Mutating a minibinder against glutathione S-transferase GST-6.0

The site on glutathione S-transferase GST-6.0, from Pseudomonadota, posed a problem of mixed chemistry. Its largely helical surface set aromatic and aliphatic side chains among polar and charged ones, so a binder had to cover greasy patches without stranding polar groups away from water. The starting binder, 65 residues long, met it with two helices.

Target sequence: MQYLADLRPESGLAPPAGSWARVRLQEWLNFITSEIHAGSALLFNQALPDAVLSLFREKLFRRFDFLQDTLAEKAFLMGPSFSVADAYLFTVLGWCKFFSIELDRWPALVAYRANISARRAVQAALRAEATQ

Starting binder: SEEEREVAARFLEVFKDQLDMVDEQLERLDDDDDDDDEEIKRSLRRAKRIIERSPRLFAAIVANA

Here is the predicted structure of the unmutated complex.
């Protein structure tokens, strides 16, 4: 219950929706860039020693643990609505099959990818990328 | 939305930087004709195709959302 927080809007618990939402969106985009995208990109160099690849995979898996907790409680990163952050995360998560990473350990990620994959706009985009 | 497209354009550059790095690695390997280098080149060419699809897929999802 947010009764006390609602009584003090200047406390930062109920900031102006547009401004707050933009800050939250930027935070998600920065997280995806630095933790998921850059963290996954290291795994494309499959000539690295197995010990190094294992270390990078372990770090990436801890980031997936964080996403699992987040997405167990909401449909999209910003909450009930699909945003550009979800498009970005979905795109980078598509690399996991190339790395032989099974997402079964993170059932909220599995459900999240399935939910986004089923969107008509995403299906259209996947078909467009499959053709020339 | 239009705001989401403007934000998305900023992050497309990260994919482009990644592709530039892969192209640099392929160029360096072209100067060295080793059989082990050919296996690495094949792996990098596969990675490049996957990465090349990513910004187009991302942009297409945003445009159709």
């Amino acid at each position: 219950m947010q009764y006390l927080a609602d009584l003090r809007p200047e406390s930062g618990l109920a900031p102006p929706a547009g401004s707050w939402a933009r800050v939250r969106l930027q935070e998600w985009l920065n997280f995806i860039t630095s933790e998921i995208h850059a963290g996954s990109a290291l795994l494309f160099n499959q000539a690295l020693p197995d010990a190094v690849l294992s270390l990078f995979r372990e770090k990436l898996f801890r980031r997936f643990d964080f996403l699992q907790d987040t997405l167990a409680e909401k449909a999209f990163l910003m909450g009930p609505s699909f945003s550009v952050a979800d498009a970005y995360l979905f795109t980078v998560l598509g690399w996991c099959k190339f790395f032989s990473i099974e997402l079964d350990r993170w059932p909220a990620l599995v459900a999240y990818r399935a939910n986004i994959s089923a969107r008509r706009a995403v299906q259209a985009a996947l078909r467009a990328e499959a053709t020339q | 939305s239009e705001e989401e497209r403007e934000v998305a354009a900023r992050f497309l550059e990260v994919f482009k930087d990644q592709l530039d790095m892969v192209d640099e690695q392929l160029e360096r390997l072209d100067d060295d004709d080793d059989d082990d280098d050919e296996e690495i080149k094949r792996s990098l060419r596969r990675a490049k195709r996957i990465i090349e699809r990513s910004p187009r897929l991302f942009a297409a999802i945003v445009a159709n959302a």

The structures and binding effects described here, however plausible, were computed and not measured. Each mutant was made from the best design up to that point, called the parent, and compared with it.

1. Model output for p.Ser54Gly showed greatly impaired binding. Ser54, in the binder's second helix, had hydrogen-bonded to target Trp95, whereas glycine only grazed target Thr91. Losing the hydroxyl and loosening the helix probably both counted, and a new contact between binder Val7 and target Leu29 did not compensate.

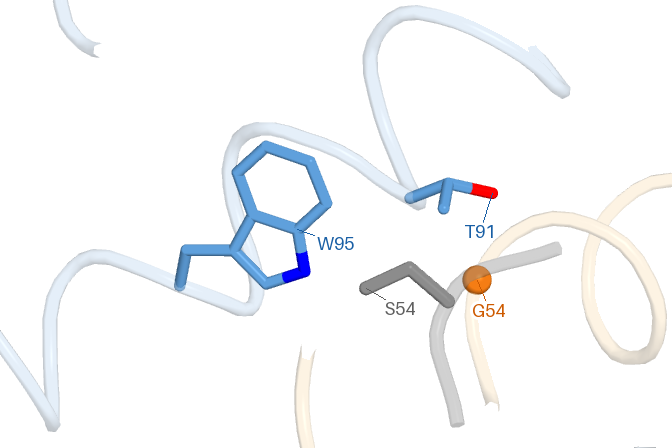
The p.Ser54Gly site with target Thr91 and Trp95, showing the old side chain in gray, the new one in orange and target residues in blue. Each close-up shows one of several predicted models, with close polar atoms joined by dashes; the text follows the consensus of the predictions, so the two can differ.

2. The p.Ile61Trp variant was predicted to lose a great deal of affinity. Ile61, late in the second helix, had sat among target Phe82, Ala87, Phe90 and Val122. With tryptophan there, the binder could not be placed reliably, which suggested that the indole was too large for this hydrophobic pocket.

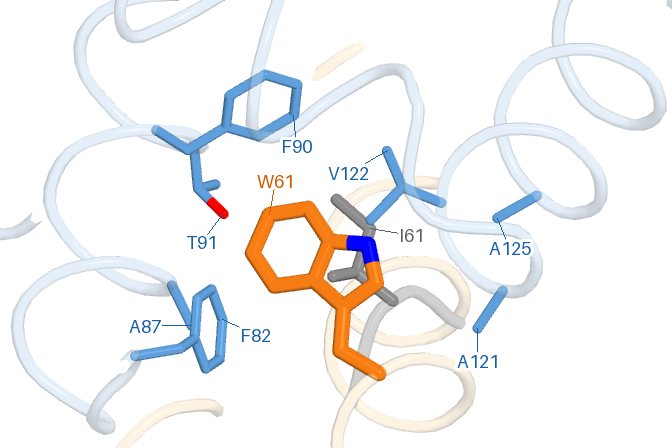
The p.Ile61Trp site with target residues including Phe82, Ala87, Phe90 and Val122.

3. Under p.Arg10His, computed affinity hardly moved. The first helix gave up the hydrogen bond from Arg10 to target Gln26, and histidine found no lasting partner. Binder Val14 also left target Thr33 and His37, while binder Phe15 reached target Val92. The arginine's bond seemed dispensable, and the parent was kept.

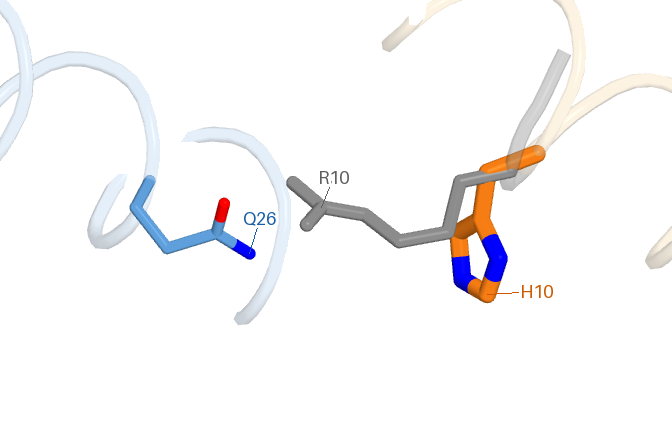
The p.Arg10His site with target Gln26.

4. Next came p.Gln18Val, modelled as a looser binder than the parent. Gln18, in the first helix, had hydrogen-bonded to target His37; valine, which has no polar group, lay against target Ala41 instead. The binder shifted, gaining contacts at target Asn45 and Gln46 but losing some at Gln26, Leu29 and Thr33. The amide may have helped hold the helix in register.

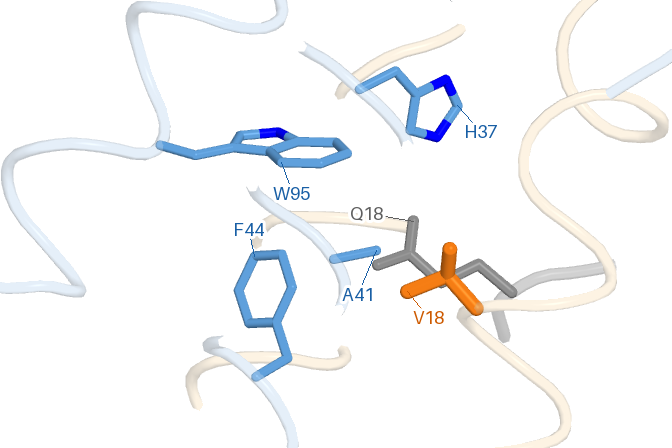
The p.Gln18Val site with target His37, Ala41, Phe44 and Trp95.

5. Taken together, p.Val14Ile and p.Ile61Trp were expected to bind far less tightly than the parent. Val14 had rested on target Thr33 and His37, and Ile61 in the pocket by target Phe82, but the mutant had no trustworthy placement. The tryptophan had done the same alone, so little could be learned about Ile14.

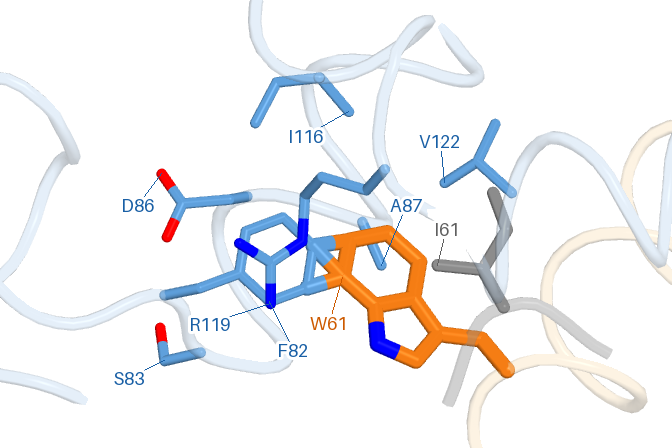
The p.Ile61Trp site in the double mutant, with target residues including Phe82, Ala87 and Val122.

6. For p.Ala8Thr, the model indicated impaired binding. Ala8, in the first helix, had just brushed target Val84, and threonine made no persistent contact. So small a change in contacts hardly explained the result, though a β-branched residue suits a helix less well than alanine does.

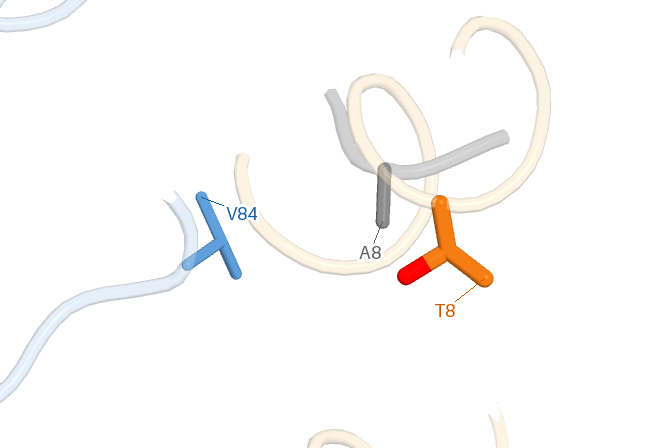
The p.Ala8Thr site with target Val84.

7. The p.Phe58Asn variant suffered a large predicted loss of affinity. From the second helix, Phe58 had filled a mostly nonpolar patch of target Val84, Ala87, Tyr88 and Thr91. Asparagine left the binding mode uncertain, presumably because a short, polar amide could not replace the ring's buried surface.

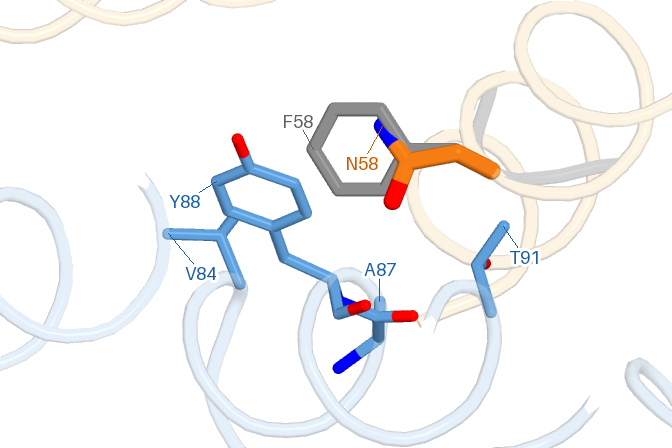
The p.Phe58Asn site with target Val84, Ala87, Tyr88 and Thr91.

8. With p.Ala8Trp, modelled affinity fell steeply. Tryptophan lost the alanine's faint touch on target Val84 and settled on nothing else. The binder moved: its Val7 met target Leu29 and Val84 and its Arg10 bonded to target Asn30, but its Phe11 left target Leu29 and its Phe15 left target His37 and Tyr88. Together with the threonine, this suggested that position 8 had little room to spare.

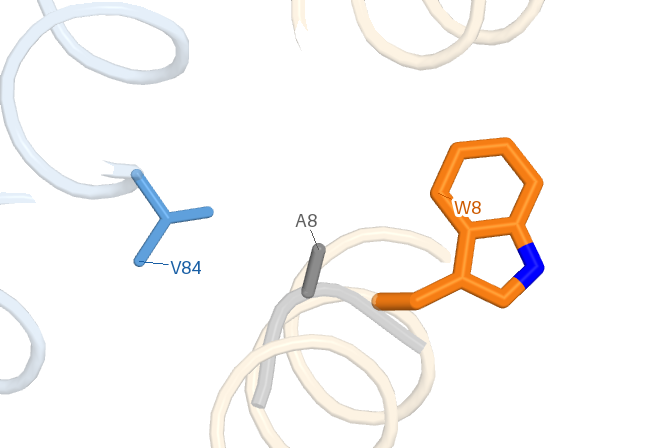
The p.Ala8Trp site with target Val84.

9. The mutation p.Ile51Tyr gave what was predicted to be a much looser binder. Ile51, in the second helix, had leaned on target Phe44, and tyrosine reached Trp95 as well. Binder Gln18 pressed against target His37, while the bond from binder Arg10 to target Gln26 disappeared. The contacts did not account for so large a drop; the ring may have been crowded.

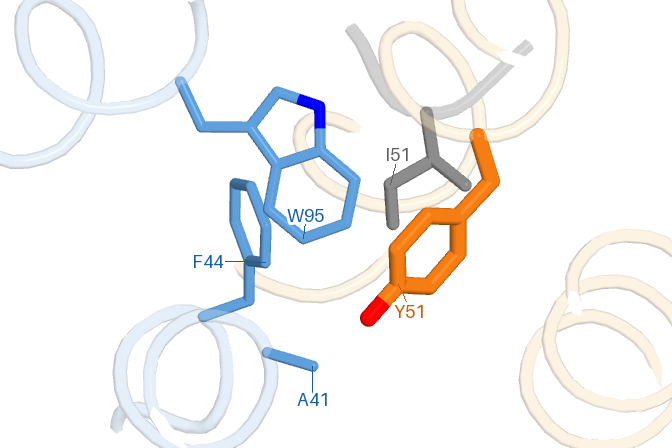
The p.Ile51Tyr site with target Ala41, Phe44 and Trp95.

10. Taken alone, p.Phe58Tyr was expected to bind less tightly than the parent. The ring kept target Ala87 and Tyr88 but lost Val84 and Thr91, and binder Arg10 and Phe15 parted from target Gln26 and Tyr88, respectively. The hydroxyl probably fitted the patch poorly. Tyrosine cost less than asparagine had, consistent with a need for nonpolar bulk.

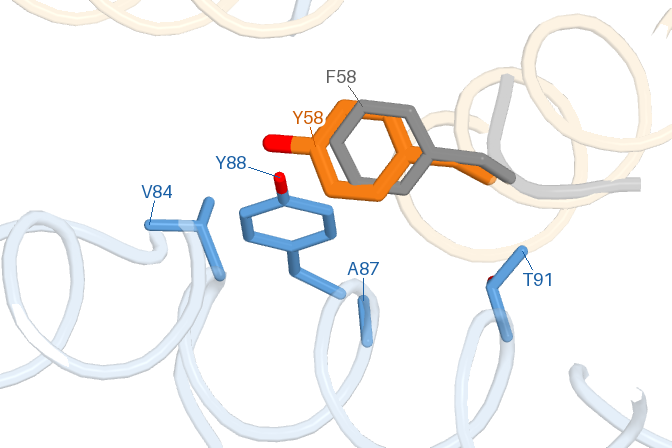
The p.Phe58Tyr site with target Val84, Ala87, Tyr88 and Thr91.

11. The calculation for p.Ile61Thr showed severely impaired binding. Threonine still met target Phe82, Ala87 and Val122 but no longer Phe90, which binder Leu57 took up as the binder shifted. Among the contacts lost was the salt bridge from binder Arg56 to target Glu129. With both a larger and a smaller, more polar residue faring badly, the pocket appeared to demand hydrocarbon of a particular size.

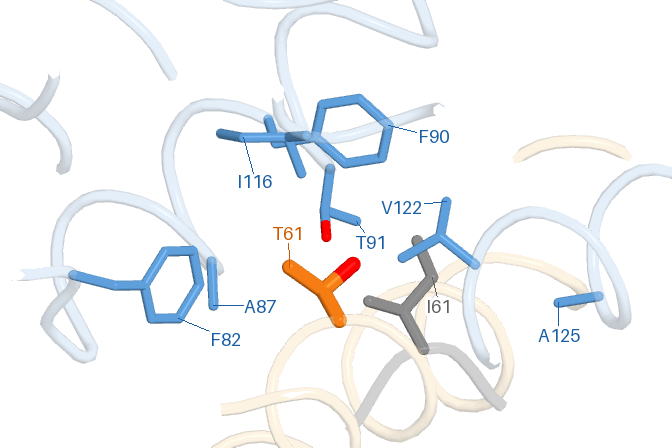
The p.Ile61Thr site with target residues including Phe82, Ala87, Phe90 and Val122.

12. The p.Phe11Leu variant gained predicted affinity. Phe11, in the first helix, had spanned target Leu29, Thr33 and Tyr88, and leucine retained only Tyr88. Binder Val7 came onto target Val84, while binder Val14 slipped off target Thr33 and His37. These changes offered no clear explanation, although a smaller hydrophobe may have let the helix seat more comfortably. This mutant became the parent.

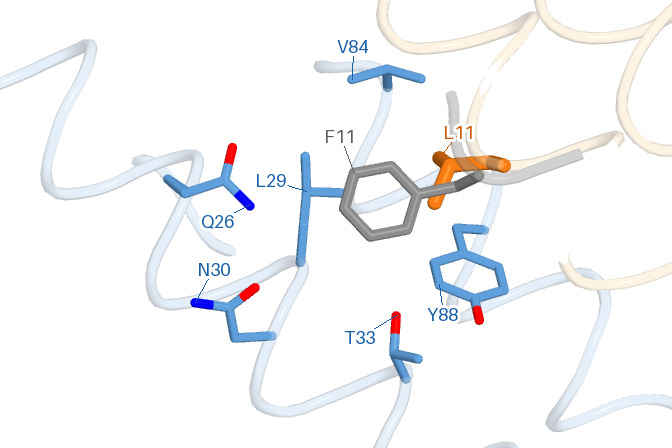
The p.Phe11Leu site with target residues including Leu29, Thr33, Val84 and Tyr88.

13. Under p.Ser43Lys and p.Ala65Ser together, computed affinity rose. Ser43, in the second helix, had scarcely reached target Phe44 and Gln46, whereas the longer lysine lay against Gln46. At the C-terminus, alanine's packing on target Phe82 gave way to serine's light touch on Phe82 and Ala121. Binder Arg46 and Ser54 also settled against target Phe98 and Trp95, respectively, and binder Asn64 bonded to the backbone of target Ala121. Neither mutation could be credited separately, and both were carried forward.

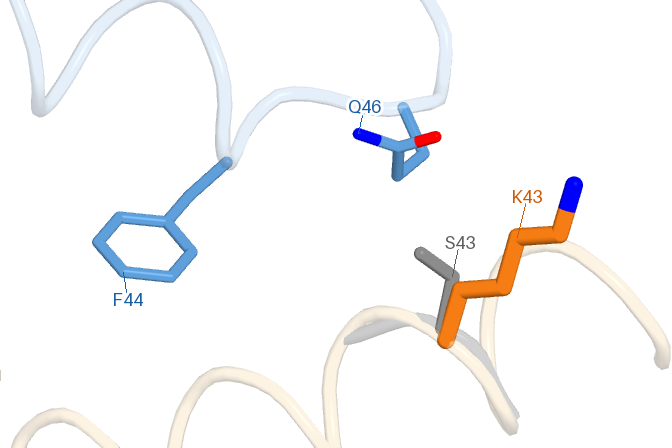
The p.Ser43Lys site with target Phe44 and Gln46.

14. With p.Gln25Ile, the binder was modelled as far looser than the parent. Gln25, in the first helix, had skimmed target Asn45; isoleucine held no stable contact, and binder Glu3 moved against target Arg22. That left the size of the loss unexplained, though a hydrophobe without a partner is a poor exchange for an amide at a polar rim.

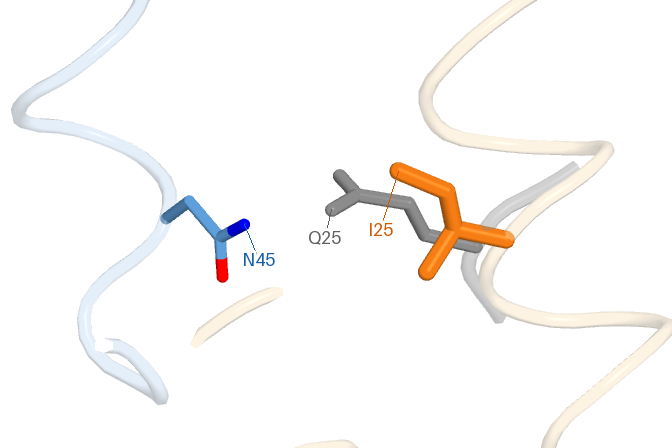
The p.Gln25Ile site with target Asn45.

15. On its own, p.Glu4Leu was expected to bind more tightly than the parent. Glu4, near the start of the first helix, had had no regular partner. Leucine nestled against target Leu13, Ala14 and Val84, probably burying nonpolar surface that a carboxylate could not use. Binder Ile51 also reached target Trp95. This mutant became the parent.

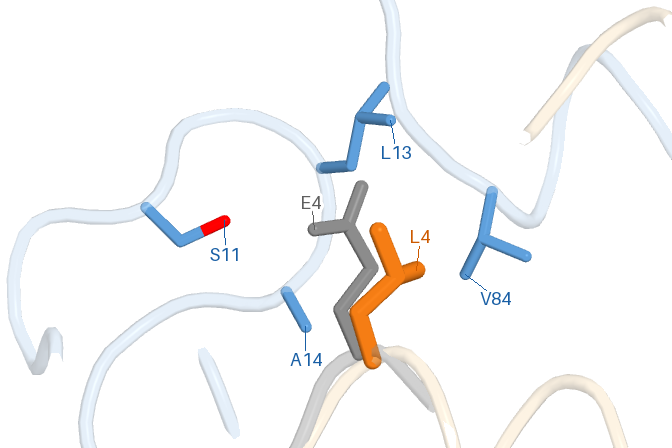
The p.Glu4Leu site with target Ser11, Leu13, Ala14 and Val84.

16. Model output for p.Arg10Lys with p.Ile50Val showed essentially unaltered binding. Arg10 no longer had a consistent target contact in this parent, and lysine made none either. In the second helix, valine kept the isoleucine's contacts with target Phe44 and Phe98, although binder Ile51 lost target Trp95. Both conservative changes seemed tolerated, at least as a pair, but neither was retained.

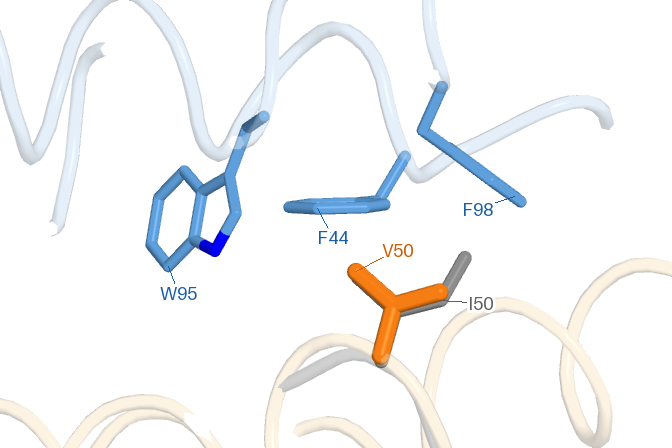
The p.Ile50Val site with target Phe44, Trp95 and Phe98.

17. The p.Ile50Leu variant lost predicted affinity. Leucine added target Trp95 to Phe44 and Phe98, and binder Gln25 and Ala47 gained target Asn45 and Phe98, respectively. However, binder Ile40 left target Ala47, and binder Ile51 left target Trp95. That last contact had also gone in the tolerated valine mutant, so a preference for β-branching at position 50 seemed the likelier explanation.

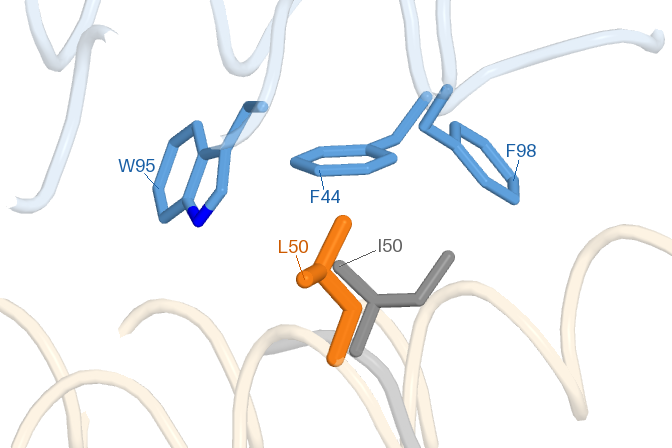
The p.Ile50Leu site with target Phe44, Trp95 and Phe98.

18. Under p.Ile51Leu and p.Arg56His together, modelled affinity declined. Leucine kept target Phe44 and Trp95, and binder Gln18 gained target Ala41. Arg56, in the second helix, had lain along target Glu129 and formed a salt bridge with it, but the shorter, mostly neutral histidine barely reached it. The lost ion pair was a plausible cause, though the two mutations were not tested apart. The parent stood.

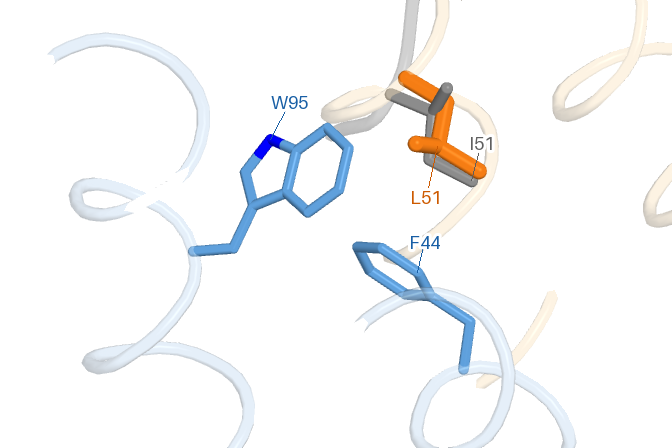
The p.Ile51Leu site with target Phe44 and Trp95.

The best design was mutant 15, which carried p.Glu4Leu, p.Phe11Leu, p.Ser43Lys and p.Ala65Ser. It was predicted to bind far better than the starting design, through a confidently modelled interface. In that model, binder Leu11 touched target Leu29 as well as Tyr88, binder Val14 again lay on target Thr33 and His37, and binder Ser65 met target Leu13.

Final binder: SEELREVAARLLEVFKDQLDMVDEQLERLDDDDDDDDEEIKRKLRRAKRIIERSPRLFAAIVANS

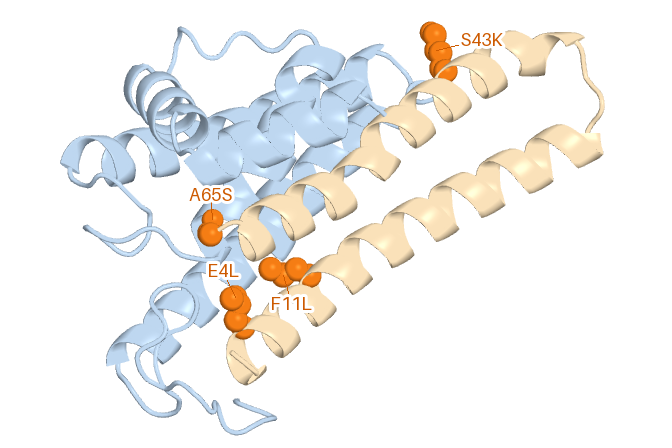
The final complex, with the target in pale blue, the binder in pale orange and side chains that differ from the start as orange spheres.

For this target, the predictions favored hydrophobic side chains of well-matched size. On the binder's second helix, that meant Phe58 against target Val84, Ala87, Tyr88 and Thr91, Ile61 in the pocket by target Phe82 and Phe90, and Ile51 with isoleucine or perhaps valine at 50 around target Phe44. On the first helix, they favored Leu4 on target Leu13, Ala14 and Val84, leucine over phenylalanine at 11, and alanine at 8. Binder Phe15 and Leu57 also carried the modelled interface but were never varied.

Among the binder's polar residues, the predictions favored keeping Ser54 for target Trp95, Gln18 for target His37, Gln25 at the rim and, less certainly, Arg56 for target Glu129. Lys43 and Ser65 were supported only as a pair, and position 10 was forgiving. The changes to avoid were larger aromatics at 8, 51 and 61, polar groups at 58 and 61, glycine at 54, leucine at 50, and aliphatic replacements for the glutamines at 18 and 25.